How does a binder grip a helical surface where greasy patches lie right beside charged side chains? It has to cover the nonpolar parts without stranding a polar group away from water. Here that surface belongs to an RNase III domain-containing protein from Aspergillus, and the binder is a nanobody. All structures and binding effects below are model predictions, not experimental results.

Target sequence: MTAHDNPAQYVENYIGYTFKDHAILEEAVNQFNNRRLGFLGDKIVGLLLLDAWYRTNDTCEHGSNTLQHYGSNREMANEARMAKFDQFIEPDRIFHRPWSRQYTHDLATEVEAIVGAVWVDSGRNWEVTGNCYARIRDHLAT

Starting nanobody, numbered sequentially along the chain: QVQLQESGGGLVQAGGSLRLSCAASGSISGGAPMGWYRQAPGKQREFVAISVFVITSYAGSVKGRFTISRDNAKNTVYLQMNSLEPEDTAVYYCNVKQGSKNYWGQGTQVTVSA

Computed backbone of the complex, before any changes:
Amino acid sequence: MTAHDNPAQYVENYIGYTFKDHAILEEAVNQFNNRRLGFLGDKIVGLLLLDAWYRTNDTCEHGSNTLQHYGSNREMANEARMAKFDQFIEPDRIFHRPWSRQYTHDLATEVEAIVGAVWVDSGRNWEVTGNCYARIRDHLAT
Amino acid sequence: QVQLQESGGGLVQAGGSLRLSCAASGSISGGAPMGWYRQAPGKQREFVAISVFVITSYAGSVKGRFTISRDNAKNTVYLQMNSLEPEDTAVYYCNVKQGSKNYWGQGTQVTVSA
Repeated sequence: MTAHDNPAQYVENYIGYTFKDHAILEEAVNQFNNRRLGFLGDKIVGLLLLDAWYRTNDTCEHGSNTLQHYGSNREMANEARMAKFDQFIEPDRIFHRPWSRQYTHDLATEVEAIVGAVWVDSGRNWEVTGNCYARIRDHLAT
Repeated sequence: QVQLQESGGGLVQAGGSLRLSCAASGSISGGAPMGWYRQAPGKQREFVAISVFVITSYAGSVKGRFTISRDNAKNTVYLQMNSLEPEDTAVYYCNVKQGSKNYWGQGTQVTVSA
């Protein structure tokens, strides 16, 4: 099954989560309507990263570098490309320029919005949301 | 109740490589801290590397030479040790933190000859 056949099911299979309200997933993958979910998801991703960092007992410098690297638009866009979520970005934008600022921003926002959508739909379930982010991050379930 | 079994230790020449494995039995959450510590004769046990969720961290002395990884499906954590030095000689212990409890393996000996 490809994203073209059933985009919602493709995302659900990839992140290991079946949405109760499919309308929120449709919102998350809509680059023109996902900014609020992306804004929420950005903070959820940051918290997931810092919670894990805290348990490493490493320095605040390590924690700051972790947020800067994995919370960056560049890294999240790379994760989106590996997940083939770029298939949801409008074709008539500058898609195939993976280093453009706008394209990178749209891809990063999509990752954040999907995480935000899982957070809302799951009833703010920490473990479920974390697993979904982990699958996007490294293609292996935590 | 978690039981840990390390493997992969041995004798190796300086500059060589070894890969340690630690298999955990029992129920472990996928993001639980799993890591490696080592103890050389006459010294205190020291931190080597830890994997928590999607984050890793390393002791300064091994950074760039050692890589921790995990396979949550097998409840297993690995330590790839490259560019080994005689100072890396120690018993290596696997550790899992679950809740407030620390679980330790019996250890596996790593000896690096000059």

The nanobody initially makes contact through residues 50 and 52 to 57 in CDR2, its second binding loop.

## Position 97

What happens on changing the binder's lysine 97 to tryptophan? The calculation disfavors it. Lys97, in CDR3, has no steady target contact, and the variant cannot be placed with confidence. No lost contact explains this result.

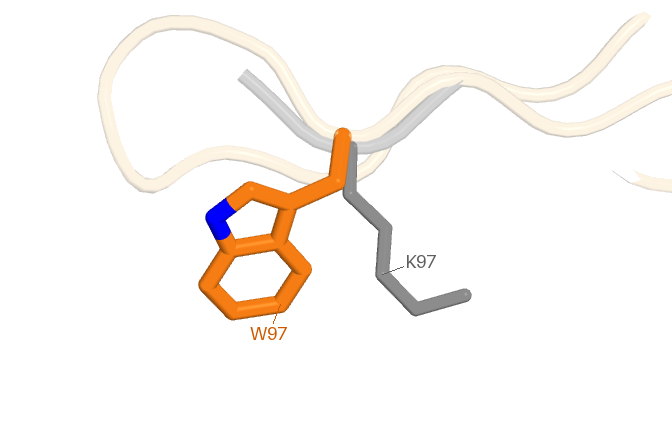
Lysine 97 to tryptophan, overlaid on the earlier pose, with the old side chain gray and the new one orange; target residues, blue in close-ups, are too distant to appear. Here and below, any dashes link polar atoms that lie close in one sampled model; only those that persist from model to model count as bonds in the text.

## Positions 31 and 55

How does glycine 31 to phenylalanine fare alongside isoleucine 55 to valine? The predicted effect is positive, and this variant becomes the current lead. In CDR1, Gly31 only grazed target Arg55, whereas Phe31 makes a backbone hydrogen bond to it and rests on Gly130, whose lack of a side chain may leave room for a ring. Val55 keeps isoleucine's contacts with target Ala52 and Thr66, adding Trp53 and Thr56.

The gain comes although binder Phe53 leaves Gly130, and Val54 loses both Ala134 and its backbone hydrogen bond to Arg137. Neither swap can take sole credit.

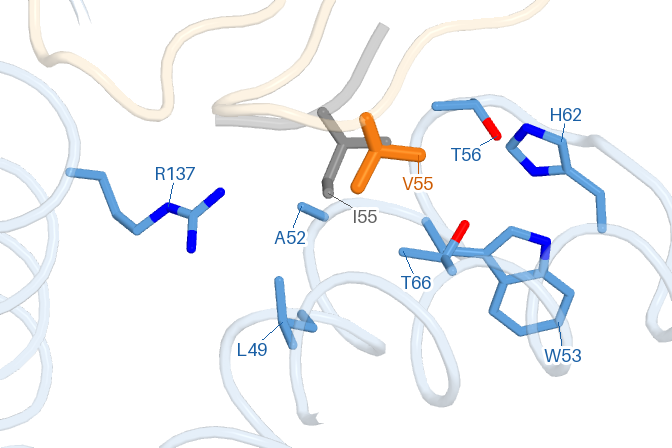
Isoleucine 55 to valine, with target Ala52, Trp53, Thr56 and Thr66.

## Positions 53 and 57

What about phenylalanine 53 to tyrosine with serine 57 to isoleucine? The pair is strongly disfavored by the calculation. Phe53 lay against target Ala52, Tyr133 and Ala134, while Ser57 hydrogen-bonded to Asp58; now no reliable binding arrangement emerges. Burying tyrosine's hydroxyl could be costly, as could losing serine's.

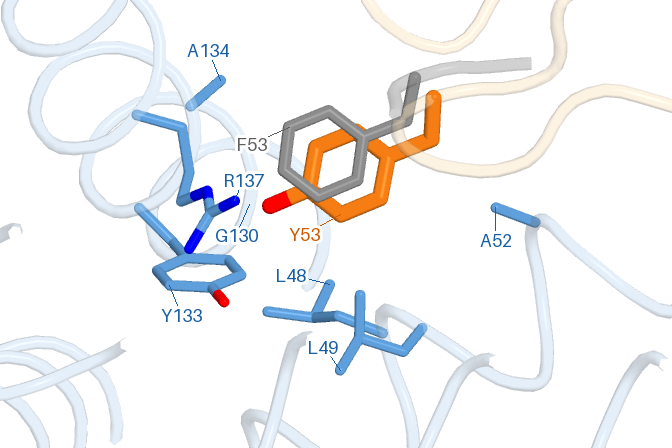
Phenylalanine 53 to tyrosine, overlaid on the earlier pose near target Ala52, Tyr133 and Ala134.

## Positions 54 and 56

How does the binder respond to valine 54 to serine plus threonine 56 to tyrosine? The predicted effect is strongly negative. In the current lead, Val54 touches target Tyr70, and the backbone of binder Thr56 hydrogen-bonds to His62. The variant's position is uncertain, perhaps because serine gives up nonpolar surface or tyrosine crowds the loop.

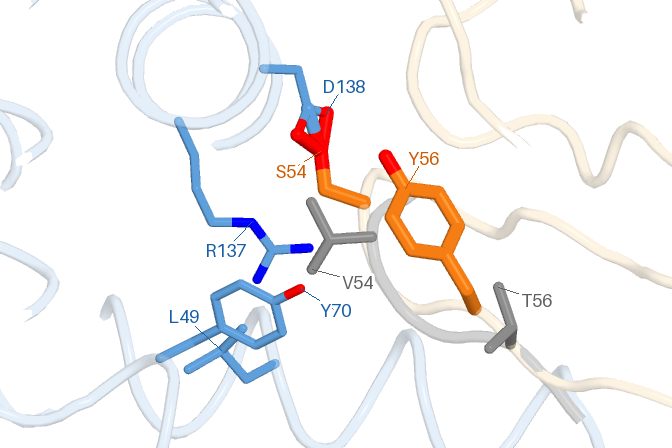
Valine 54 to serine and threonine 56 to tyrosine, with target Leu49, Tyr70, Arg137 and Asp138.

## Positions 31 and 57

What follows from phenylalanine 31 to arginine and serine 57 to leucine? The calculation heavily disfavors them and finds no dependable pose. Arginine would bring positive charge near target Arg55, where Phe31 sat, and leucine cannot replace serine's hydrogen bond to Asp58. Either might be responsible.

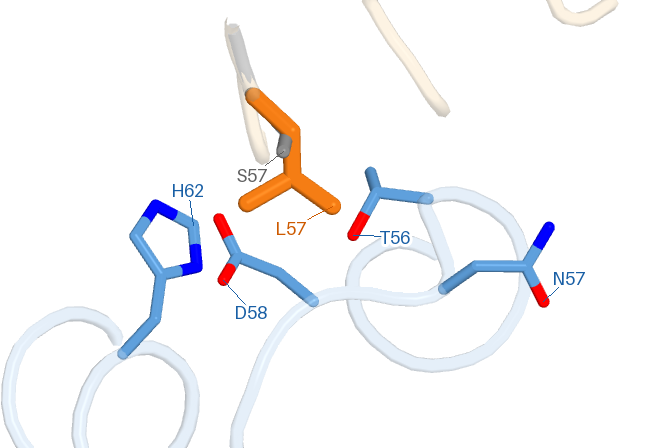
Serine 57 to leucine, overlaid on the earlier pose beside target Thr56, Asn57, Asp58 and His62.

## Positions 31 and 55 again

And phenylalanine 31 to proline with valine 55 to leucine? The predicted effect is sharply negative, with no trustworthy placement. Proline restricts the backbone and lacks an amide hydrogen, which could disturb the bond to target Arg55. Leucine changes the shape that valine presented to Ala52 and Trp53.

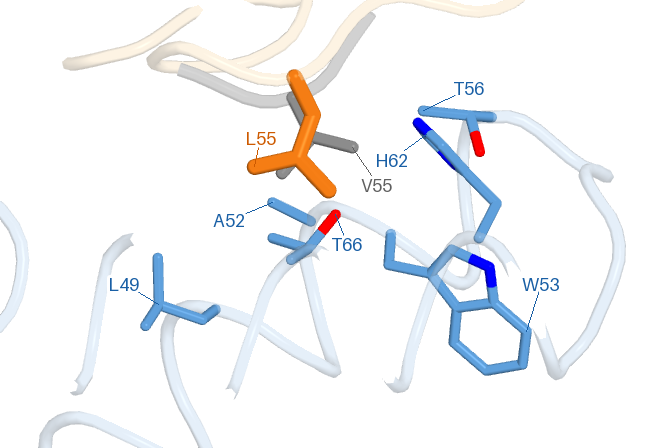
Valine 55 to leucine, with target Ala52, Trp53, Thr56 and Thr66.

## Positions 50 and 55

What comes of isoleucine 50 to leucine together with valine 55 to tryptophan? This variant is strongly disfavored by the calculation. Ile50 leaned on target Thr56, and Val55 sat among Ala52, Trp53, Thr56 and Thr66. The new pose is unresolved; tryptophan may be too large, though the swaps are not separated.

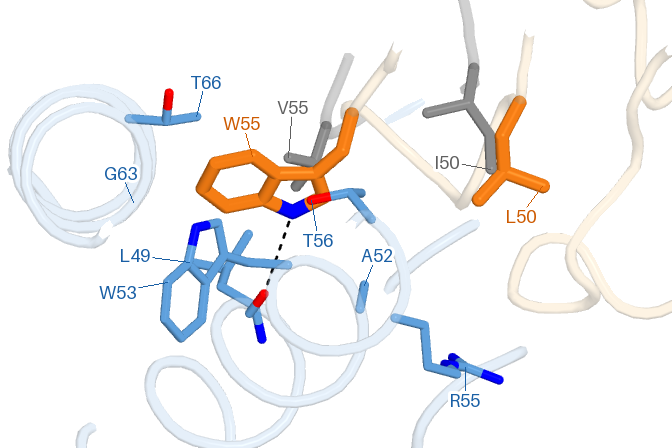
Valine 55 to tryptophan and isoleucine 50 to leucine, with target Ala52, Trp53, Thr56 and Thr66.

## Position 55

What does valine 55 to leucine do alone? Its predicted effect is negative. Leu55 keeps target Trp53, Thr56 and Thr66 but loses Ala52. Nearby, the hydrogen bond to His62 disappears, as does Ser57's packing against Asp58. Valine and isoleucine branch next to the backbone, and leucine's more distant branch may fit less well. The setback is milder than with Pro31, suggesting that proline added its own cost.

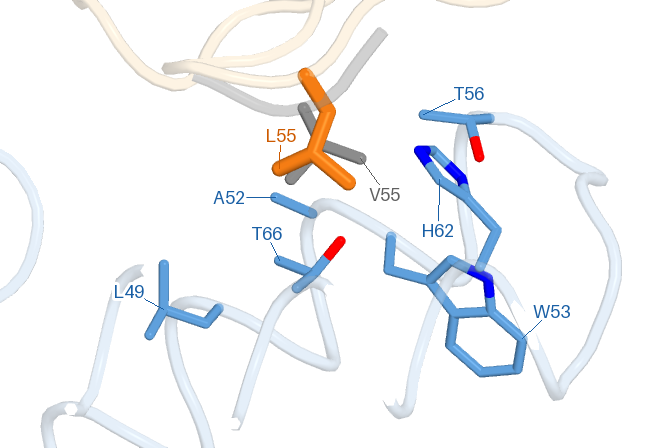
Valine 55 to leucine, with target Ala52, Trp53, His62 and Thr66.

## Position 33

How is proline 33 to alanine received? The calculation favors it, and Ala33 joins Phe31 and Val55 in the current lead. Pro33 touched target Arg55, while alanine has no steady partner, so contacts do not explain the gain. Releasing proline's constraint may let CDR1 settle more comfortably.

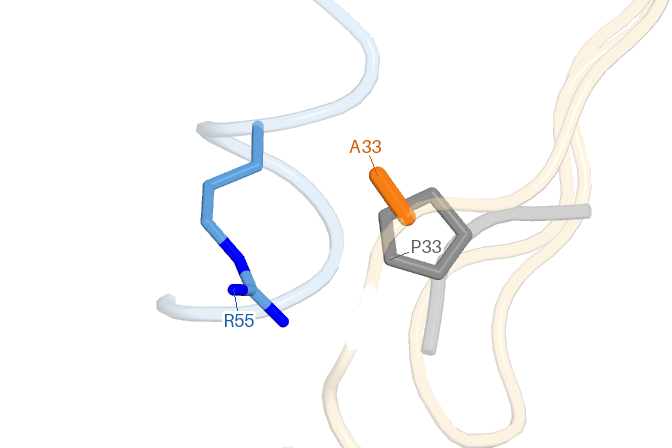
Proline 33 to alanine, beside target Arg55.

## Position 57

Does serine 57 to asparagine matter? The predicted effect is about neutral, so serine stays. Asparagine still touches target Thr56 and Asp58, but hydrogen-bonds to the Thr56 backbone instead of Asp58. Binder Phe31 gains contact with Ala52, while the His62 bond is lost. These changes may roughly cancel.

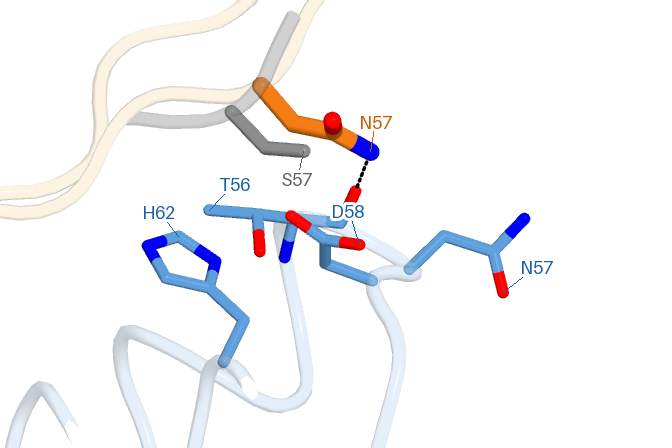
Serine 57 to asparagine, with target Thr56, Asn57, Asp58 and His62.

## Positions 31 and 57 again

What if phenylalanine 31 to leucine accompanies serine 57 to asparagine? The calculation shows little preference, and the current lead stands. Leu31 keeps the backbone bond to target Arg55 and contact with Gly130, but not Phe31's contact with Glu127. Asparagine trades the Asp58 bond for bonds to the backbone of target Thr56 and Asn57, and the His62 bond goes again. An aromatic ring seems dispensable at 31.

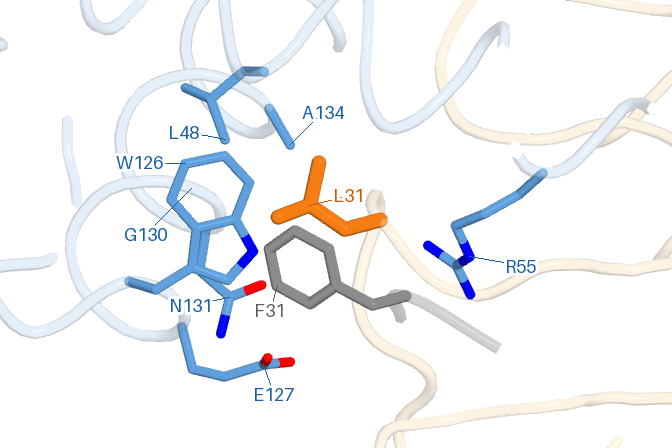
Phenylalanine 31 to leucine, with target Arg55, Glu127 and Gly130.

## Positions 30 and 53

Where do glycine 30 to tryptophan and phenylalanine 53 to leucine lead? Together they are favored by the calculation, and both are carried forward. Gly30 had no steady contact; Trp30 spreads over target Ala134, Arg135, Asp138 and Ala141, and its backbone hydrogen-bonds to Asn131. Leu53 keeps Ala52, Tyr133 and Ala134, exchanging Gly130 for Leu49, while Ser57 slips off target Thr56. Broader coverage plausibly helps, but neither swap is tested alone.

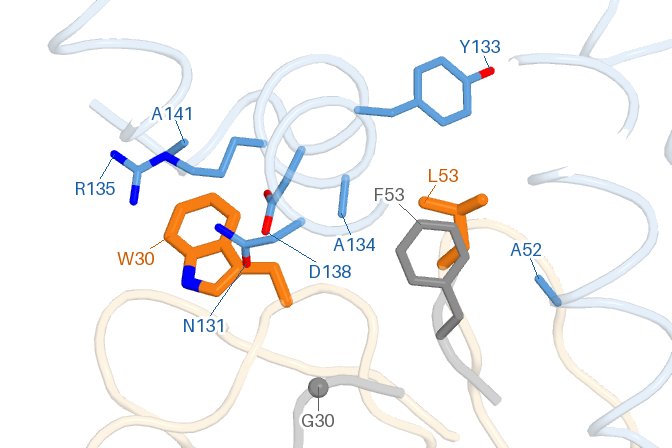
Phenylalanine 53 to leucine and glycine 30 to tryptophan, with target Ala52, Asn131, Tyr133, Ala134, Arg135 and Asp138.

## Position 55 again

What does valine 55 to isoleucine change now? The predicted effect is negligible, and valine remains. Isoleucine adds target Thr66 to valine's Ala52, Trp53 and Thr56, but the His62 bond is lost. This hints that Phe31 drove the earlier joint gain, although the surrounding sequence has since changed.

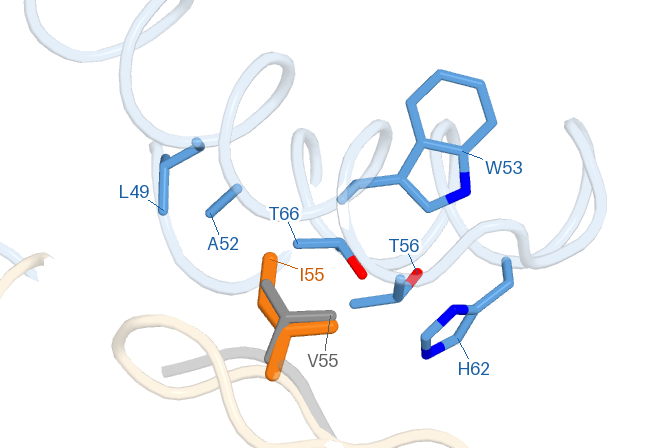
Valine 55 to isoleucine, with target Ala52, Trp53, Thr56 and Thr66.

## Positions 31 and 52

How about phenylalanine 31 to aspartate with valine 52 to phenylalanine? The predicted effect is severely negative. Phe31 covered target Leu48 and Gly130 and bonded to Arg55; Asp31 instead sits near Glu127, where like charges probably repel. Phe52 retains Ala52 and Arg55 but loses target Thr56. Trp30 gains Leu48 and hydrogen bonds to Glu127, at the expense of Asn131, Arg135 and Asp138. Either swap could cause this rearrangement.

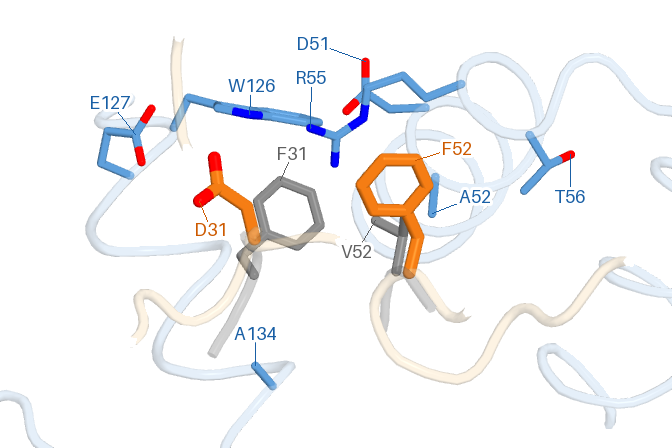
Phenylalanine 31 to aspartate and valine 52 to phenylalanine, with target Ala52, Arg55, Thr56 and Glu127.

## Position 33 again

Does alanine 33 to serine make a difference? The calculation rates them about equally, so alanine stays. Both only brush target Arg55, and the added hydroxyl finds no evident target partner.

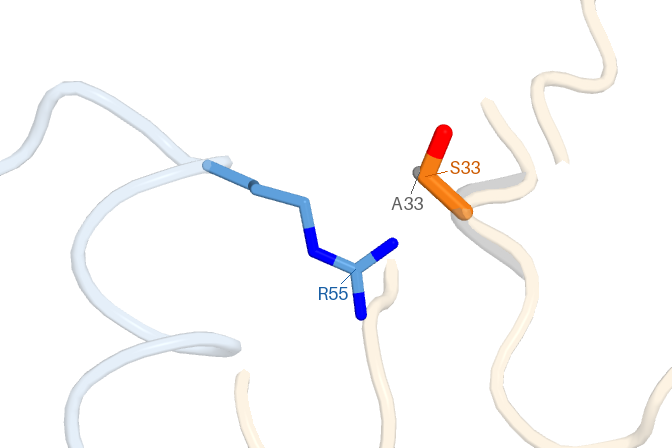
Alanine 33 to serine, beside target Arg55.

## What the target wants

The best design combines Trp30, Phe31, Ala33, Leu53 and Val55. The calculation strongly favors it over the start, with moderate confidence in its interface.

Final sequence: QVQLQESGGGLVQAGGSLRLSCAASGSISWFAAMGWYRQAPGKQREFVAISVLVVTSYAGSVKGRFTISRDNAKNTVYLQMNSLEPEDTAVYYCNVKQGSKNYWGQGTQVTVSA

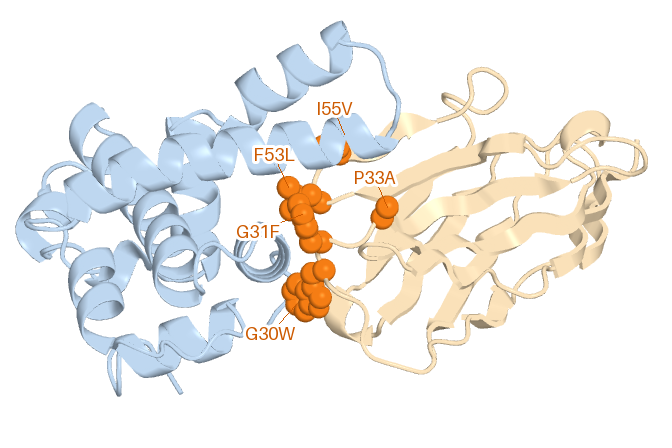
The final complex, with the target pale blue, the binder pale orange and changed side chains as orange spheres.

The predictions favor nonpolar coverage from both loops. In CDR1, that means tryptophan at 30 over target Ala134 to Ala141, phenylalanine or leucine at 31 by Gly130, and a small residue rather than proline at 33. In CDR2, they favor leucine at 53, as paired with Trp30, and valine or isoleucine at 55. Ile50 and Val52 cover target Thr56, and Val54 meets Tyr70 and Arg137.

Polar contacts complete the modelled interface: serine or asparagine at 57 beside target Asp58, the binder's Thr56 backbone at His62, and framework Asn72 at Asp138. Leucine at 55 and tryptophan at 97 are individually disfavored. On evidence from paired swaps only, the predictions also discourage charge or proline at 31, greasy residues at 57, serine at 54, and added bulk at 52, 53, 55 or 56.